# Nanobody mutations against a Litoreibacter Hpt domain

The site on this Hpt domain-containing protein from Litoreibacter is a mostly helical surface where leucines lie among acidic and basic side chains. A binder has to cover the nonpolar patches while leaving the charges either paired or exposed to water.

Target sequence: MQQSVVESGLSHIRLRFLALLDERLDKLELEIDGIALPQRRARALASIQAEAHKIAGTAAVIGFSELGQIAALVDHSIASFCAENCNENSIKKIQGQVDELIEAGVKVVQAHSAG

Starting nanobody (VHH): QVQLVESGGGLVQAGGSLRLSCTASGYTSDDALRAWYRQAPGKERELVAAILRSGTRFYADSVKGRFTISRDNTKNTVSLQMDSLKPEDTAVYYCNALEHDEETDIETDFWGQGTQVTVSS

Structure prediction before any mutation:
Amino acid sequence: MQQSVVESGLSHIRLRFLALLDERLDKLELEIDGIALPQRRARALASIQAEAHKIAGTAAVIGFSELGQIAALVDHSIASFCAENCNENSIKKIQGQVDELIEAGVKVVQAHSAG
Amino acid sequence: QVQLVESGGGLVQAGGSLRLSCTASGYTSDDALRAWYRQAPGKERELVAAILRSGTRFYADSVKGRFTISRDNTKNTVSLQMDSLKPEDTAVYYCNALEHDEETDIETDFWGQGTQVTVSS
């Protein structure tokens, strides 16, 4: 089929994505420090991976491909961490990638907000 | 089950003001999004304003500086203050709430019945 109507402004589908993204970013911010703490690490990583997976699964389809790629990288890095040797360099790498995901997500929300 | 009840619509002259209210019954403290949409005859429904759980606000370009969305969680009410109204603001205004079930990751939209706003020249 095709595009028969071009609509400026924020579509309902993209608005719903942004609303959930905003919630997921808050959860990522809450969990990221737990990666450094051995007693909290497994839960923090699982929680972060779940959020990244959801972002990766939807972002590209609705026009946020770069965000989706960053989220997919976090998802895969956590999967590899759990399957391989858990070392300090891998922890620092994942923390950096989660920071990048948070920054990218915040920019997406802000690009569409009133300020 | 969430139910949305709109009020505050009516007839007003250009340059005037109206305040729309949307009160939710049921549990809405987990709403990811509350929004106002409008639909004029022969046109598609369009976003007017939205407010996220975080307080982040969105406005259509055509209403920025004239409309203000606000939220009162103690009354489960979202309001749209509409100032400097123009004939092109004439439409049926619908409130919307997005519920997100974190366990199932299911999103559910709830819509009000709509309230007519008519702006005369």

All structures and binding outcomes here are computed, not measured. Numbering is sequential along each chain, not an antibody scheme, and residues belong to the nanobody unless marked as the target's.

## Trial 1: R57I+D109E

R57 in CDR2 shares a backbone hydrogen bond with target A114, while D109 in CDR3 hydrogen-bonds to target H12 and forms a salt bridge with target R16. The mutations are predicted to strengthen binding, and both enter the running best. All three bonds persist, so the contacts do not explain the gain.

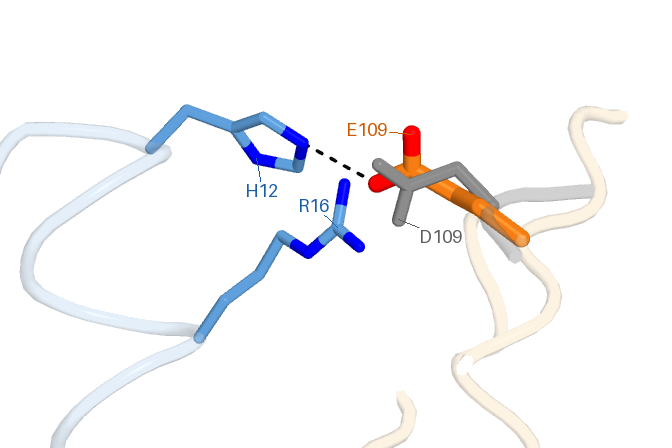
D109E with target H12 and R16, showing the old side chain in gray, the new in orange and target residues in blue. Here and below, any dashes link polar atoms that lie close in one sampled model; the discussion ignores those that don't recur across predictions.

## Trial 2: L52D+D105M

L52 in CDR2 rests against target A19 and D22, and D105 in CDR3 pairs with target R24 and K54. This variant is predicted to destabilize the complex greatly and is dropped. No reliable pose emerges. Plausibly, D52 repels target D22 while methionine forfeits the salt bridges.

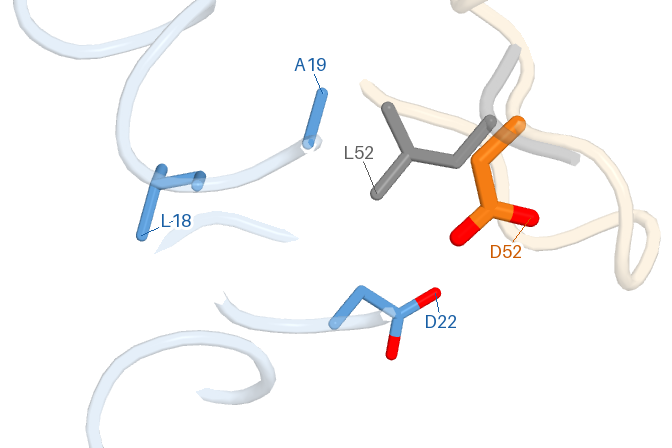
L52D overlaid on the earlier design's pose, with target L18, A19 and D22.

## Trial 3: L33I+F58W

L33 in CDR1 touches target L15, and F58 in CDR2 lies against target L10, L15, L18, H112 and S113. Binding is predicted to weaken sharply, so neither mutation stays. The nanobody cannot be placed with confidence. Tryptophan may be too bulky here, though I33 could also contribute.

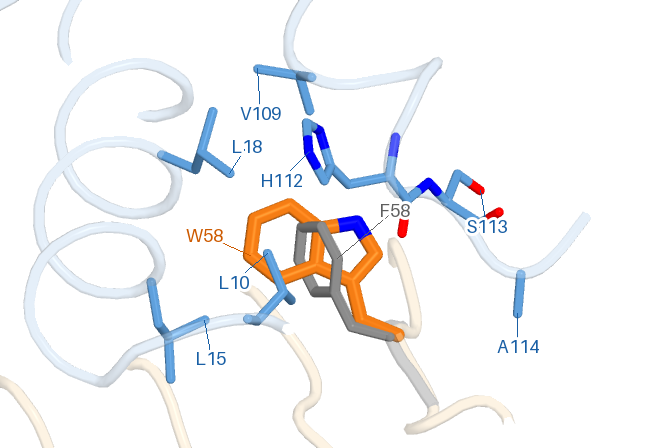
F58W with target L10, L15, L18, V109, H112, S113 and A114.

## Trial 4: F58E+L98Q

F58 covers the target's leucine patch, and L98 in CDR3 leans on target R16. The pair is predicted to destabilize the complex severely and is discarded. The pose is uncertain, but burying a carboxylate among leucines is a likely cost.

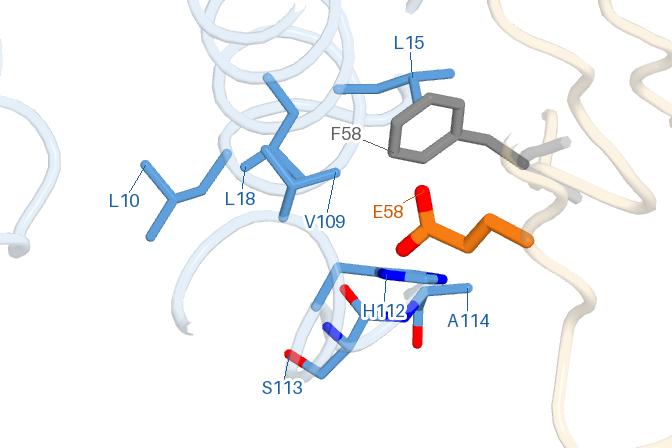
F58E with target residues including L10, L15, L18 and H112.

## Trial 5: L52I+I57R

L52 contacts target A19 and D22, and the I57 backbone bonds to target A114. Predicted binding is essentially unchanged, and the running best stands. Both new residues keep those contacts, although D105 loses its salt bridge to target K54. Position 57 may accept either side chain because its bond uses the backbone.

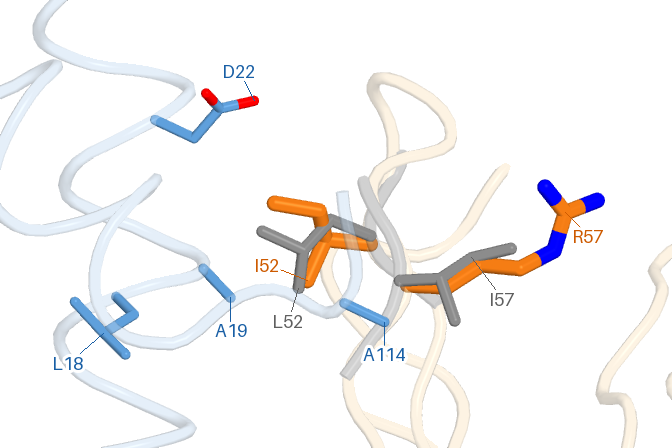
L52I+I57R with target L18, A19, D22 and A114.

## Trial 6: L98M+H100S

In CDR3, L98 meets target R16, while H100 covers target L20 and hydrogen-bonds to target E23. The mutations are predicted to weaken binding and are left behind. M98 reaches target L20 as well, whereas S100 keeps only the hydrogen bond. Methionine may not make up for the missing ring.

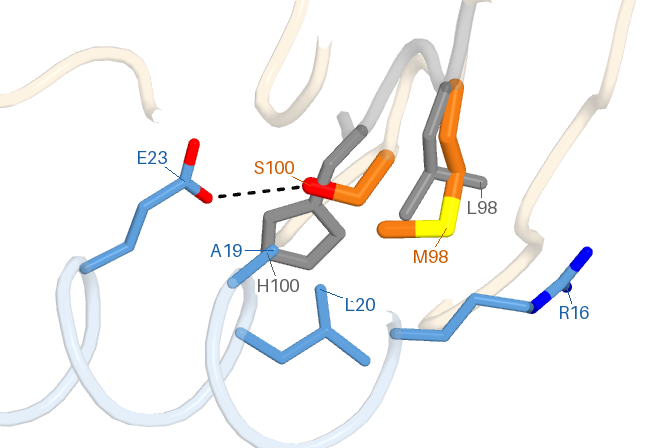
L98M+H100S with target R16, A19, L20 and E23.

## Trial 7: L33W+L52F

L33 sits against target L15, and L52 against target A19 and D22. The two aromatics are predicted to destabilize the complex greatly, so the leucines stay. W33 adds contact with target A19, and F52 with target L18. These gains do not explain the loss, though the rings may crowd each other.

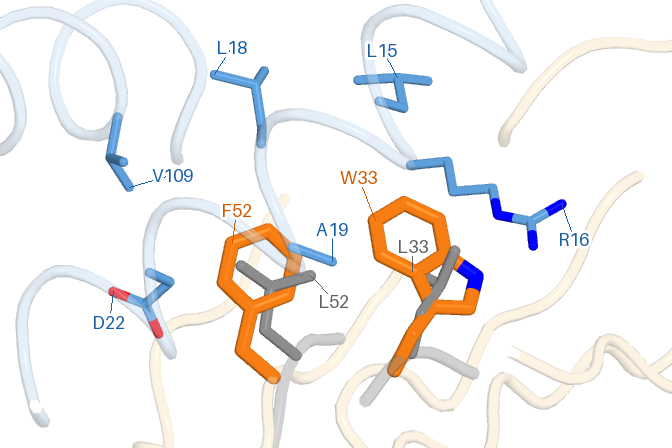
L33W+L52F with target L15, R16, L18, A19, D22 and V109.

## Trial 8: L52T+L98P

L52 touches target A19 and D22, and L98 touches target R16. This combination is predicted to weaken binding substantially and is dropped. T52 gains a hydrogen bond to target D22, but P98 makes no lasting contact. The pose shifts, separating L33 from target L15 and framework Y37 from target H12. Proline may distort the base of CDR3.

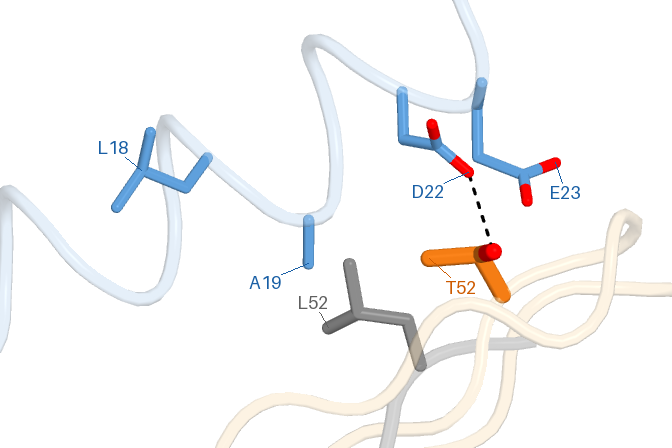
L52T with target L18, A19, D22 and E23.

## Trial 9: A50N+L98I

A50 in CDR2 abuts target L15, and L98 abuts target R16. Together the mutations are predicted to destabilize the complex strongly, and neither is kept. Both positions retain their partners, but framework L47 loses target L10, and F58 loses target L10 and L15. The larger, polar asparagine may disturb this nonpolar cluster, outweighing new contacts with target D22 and E23.

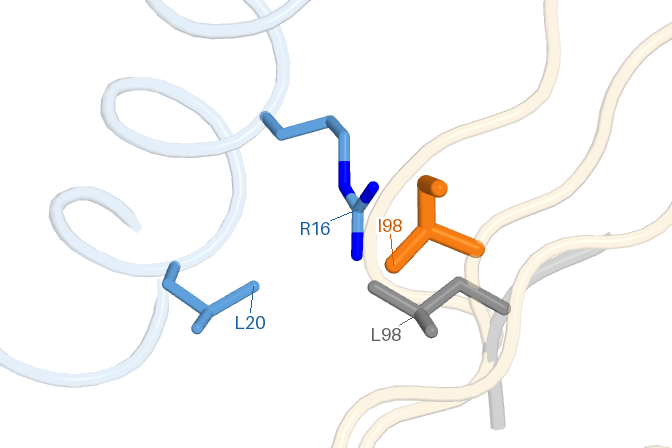
L98I with target R16 and L20.

## Trial 10: R53L+D105G

R53 in CDR2 forms a salt bridge with target E23, as D105 does with target R24 and K54. Binding is predicted to weaken greatly, leaving the running best in place. L53 only grazes target E23, and G105 has no stable partner. The lost charge pairs are the likely cause.

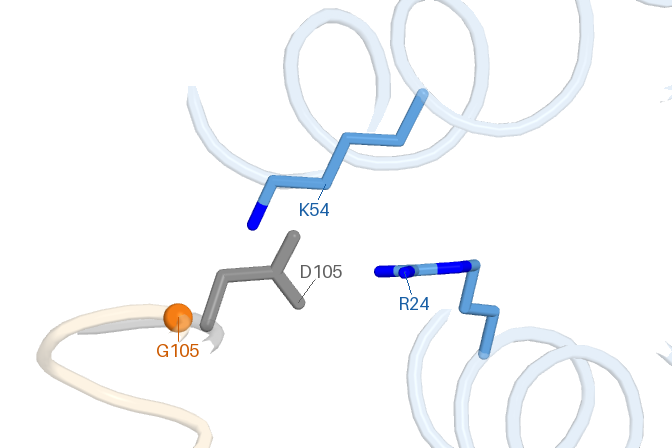
D105G with target R24 and K54.

## Trial 11: R53V+S54Q

R53 pairs with target E23, and its neighbor S54 hydrogen-bonds to target D22. The variant is predicted to destabilize the complex severely and is set aside. Both replacements merely brush the target's acidic residues. A new contact between T56 and target S113 apparently cannot replace the polar bonds.

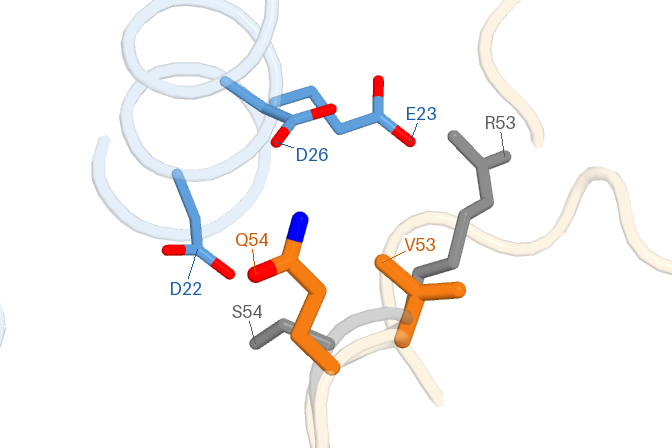
R53V+S54Q with target D22, E23 and D26.

## Trial 12: A35S+L98F

A35 in CDR1 scarcely reaches target L15, and L98 rests on target R16. Predicted stability is about the same, and the running best is retained. S35 remains peripheral. F98 adds target L20 and L33 packs more widely, but E107 loses target L20 and E109 loses its salt bridge. Gains and losses may cancel.

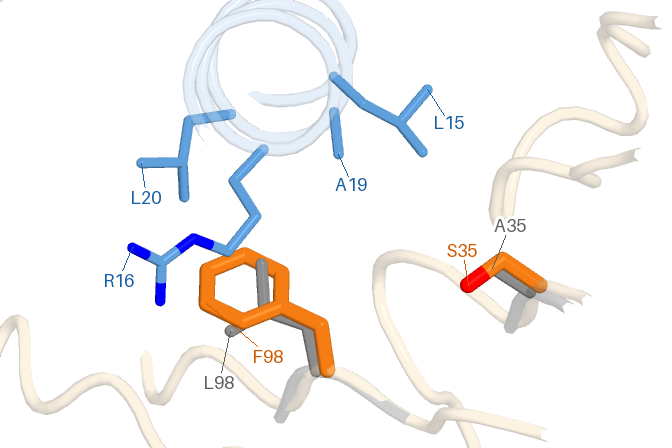
A35S+L98F with target L15, R16, A19 and L20.

## Trial 13: E102I+D105T

E102 in CDR3 lies near the like-charged target E23, while D105 bridges target R24 and K54. The pair is predicted to weaken binding and is not carried forward. Both new residues make only marginal contact. Losing the salt bridges probably costs more than relieving the repulsion returns.

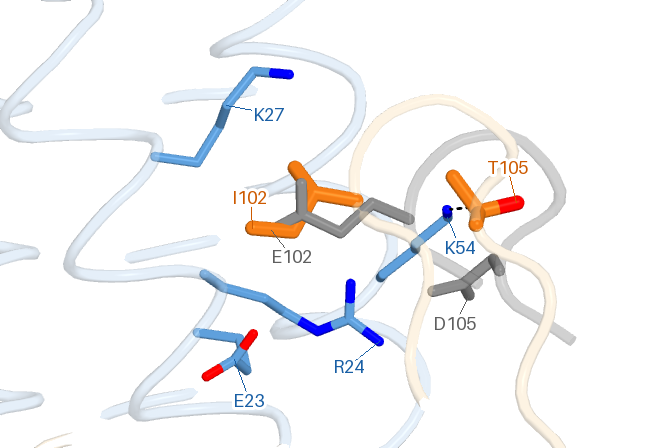
E102I+D105T with target E23, R24, K27 and K54.

## Trial 14: R53E+E109S

R53 pairs with target E23, and E109 bonds to target H12 and R16. These mutations are predicted to destabilize the complex greatly and are discarded. There is no dependable pose. E53 probably repels target E23, and serine cannot balance the charge of target R16.

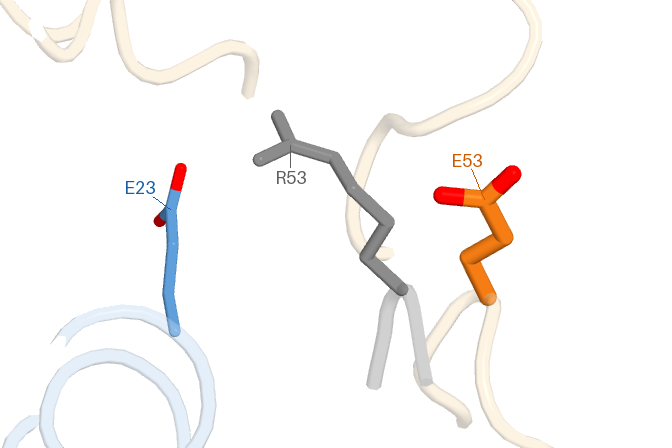
R53E with target E23.

## Trial 15: A32V+F58I

A32 in CDR1 only skims target A19, L20 and E23, while F58 spans the target's leucine patch, H112 and S113. The mutations are predicted to stabilize the complex, and both join the running best. V32 now packs against target A19 and E23, I58 keeps target L10 and H112, and Y37 gains target L15. Valine may fill a gap while the smaller isoleucine lets its neighbors settle, but their contributions cannot be separated.

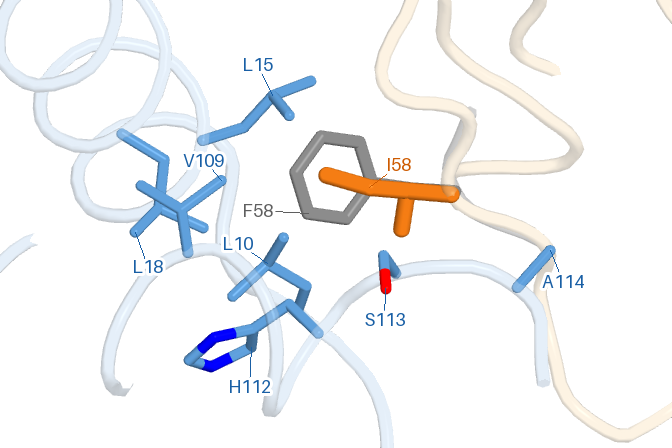
F58I with target residues including L10, L15, L18 and H112.

## Trial 16: T56V+E109D

T56 in CDR2 lies against target V109 and S113, and E109 bonds to target H12 and R16. Binding is predicted to stay about level, so the running best is unchanged. The contacts are preserved, suggesting that neither the threonine hydroxyl nor the acid's length matters much here.

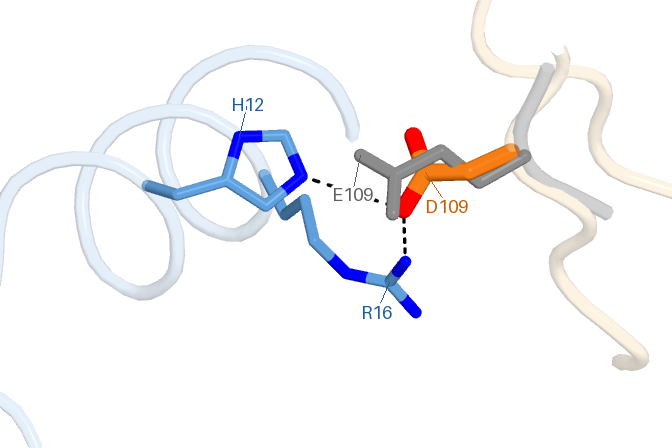
E109D with target H12 and R16.

## A32V+R57I+F58I+D109E

The overall best design comes from trial 15 and includes the mutations of trial 1. It is predicted to bind far more strongly than the starting nanobody, with a confidently modelled interface.

Final sequence: QVQLVESGGGLVQAGGSLRLSCTASGYTSDDVLRAWYRQAPGKERELVAAILRSGTIIYADSVKGRFTISRDNTKNTVSLQMDSLKPEDTAVYYCNALEHDEETDIETEFWGQGTQVTVSS

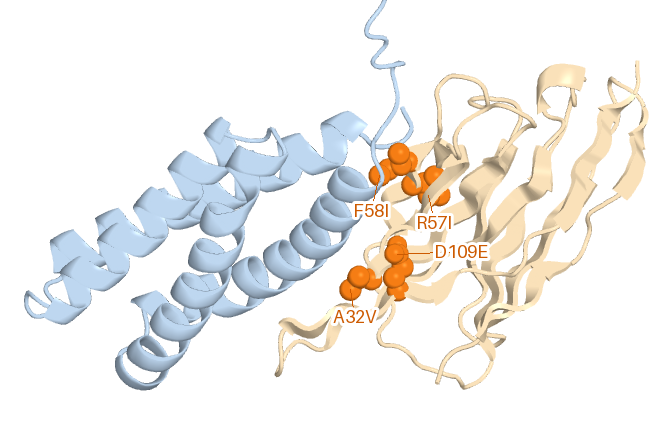
The final complex, with the target in pale blue, the nanobody in pale orange and side chains that differ from the start as orange spheres.

## What this target wants from a binder

The predictions favor compact nonpolar side chains over the target's L10, L15 and A19, supplied by V32, L33, L47, A50, I58 and leucine or isoleucine at 52. Framework Y37 and W111 cover target H12, and leucine or phenylalanine at 98 lies along target R16.

Around this core they favor matched polar partners: R53 for target E23, S54 for target D22, H100 for target L20 and E23, D105 for target R24 and K54, and acids at 107 and 109 for target R16. Positions 56 and 57 appear more permissive.

The predictions disfavor removing those charge pairs, acids at 52 or 58, larger aromatics at 33, 52 or 58, asparagine at 50 and proline at 98. Because every trial pairs two mutations, these preferences for individual positions remain inferences.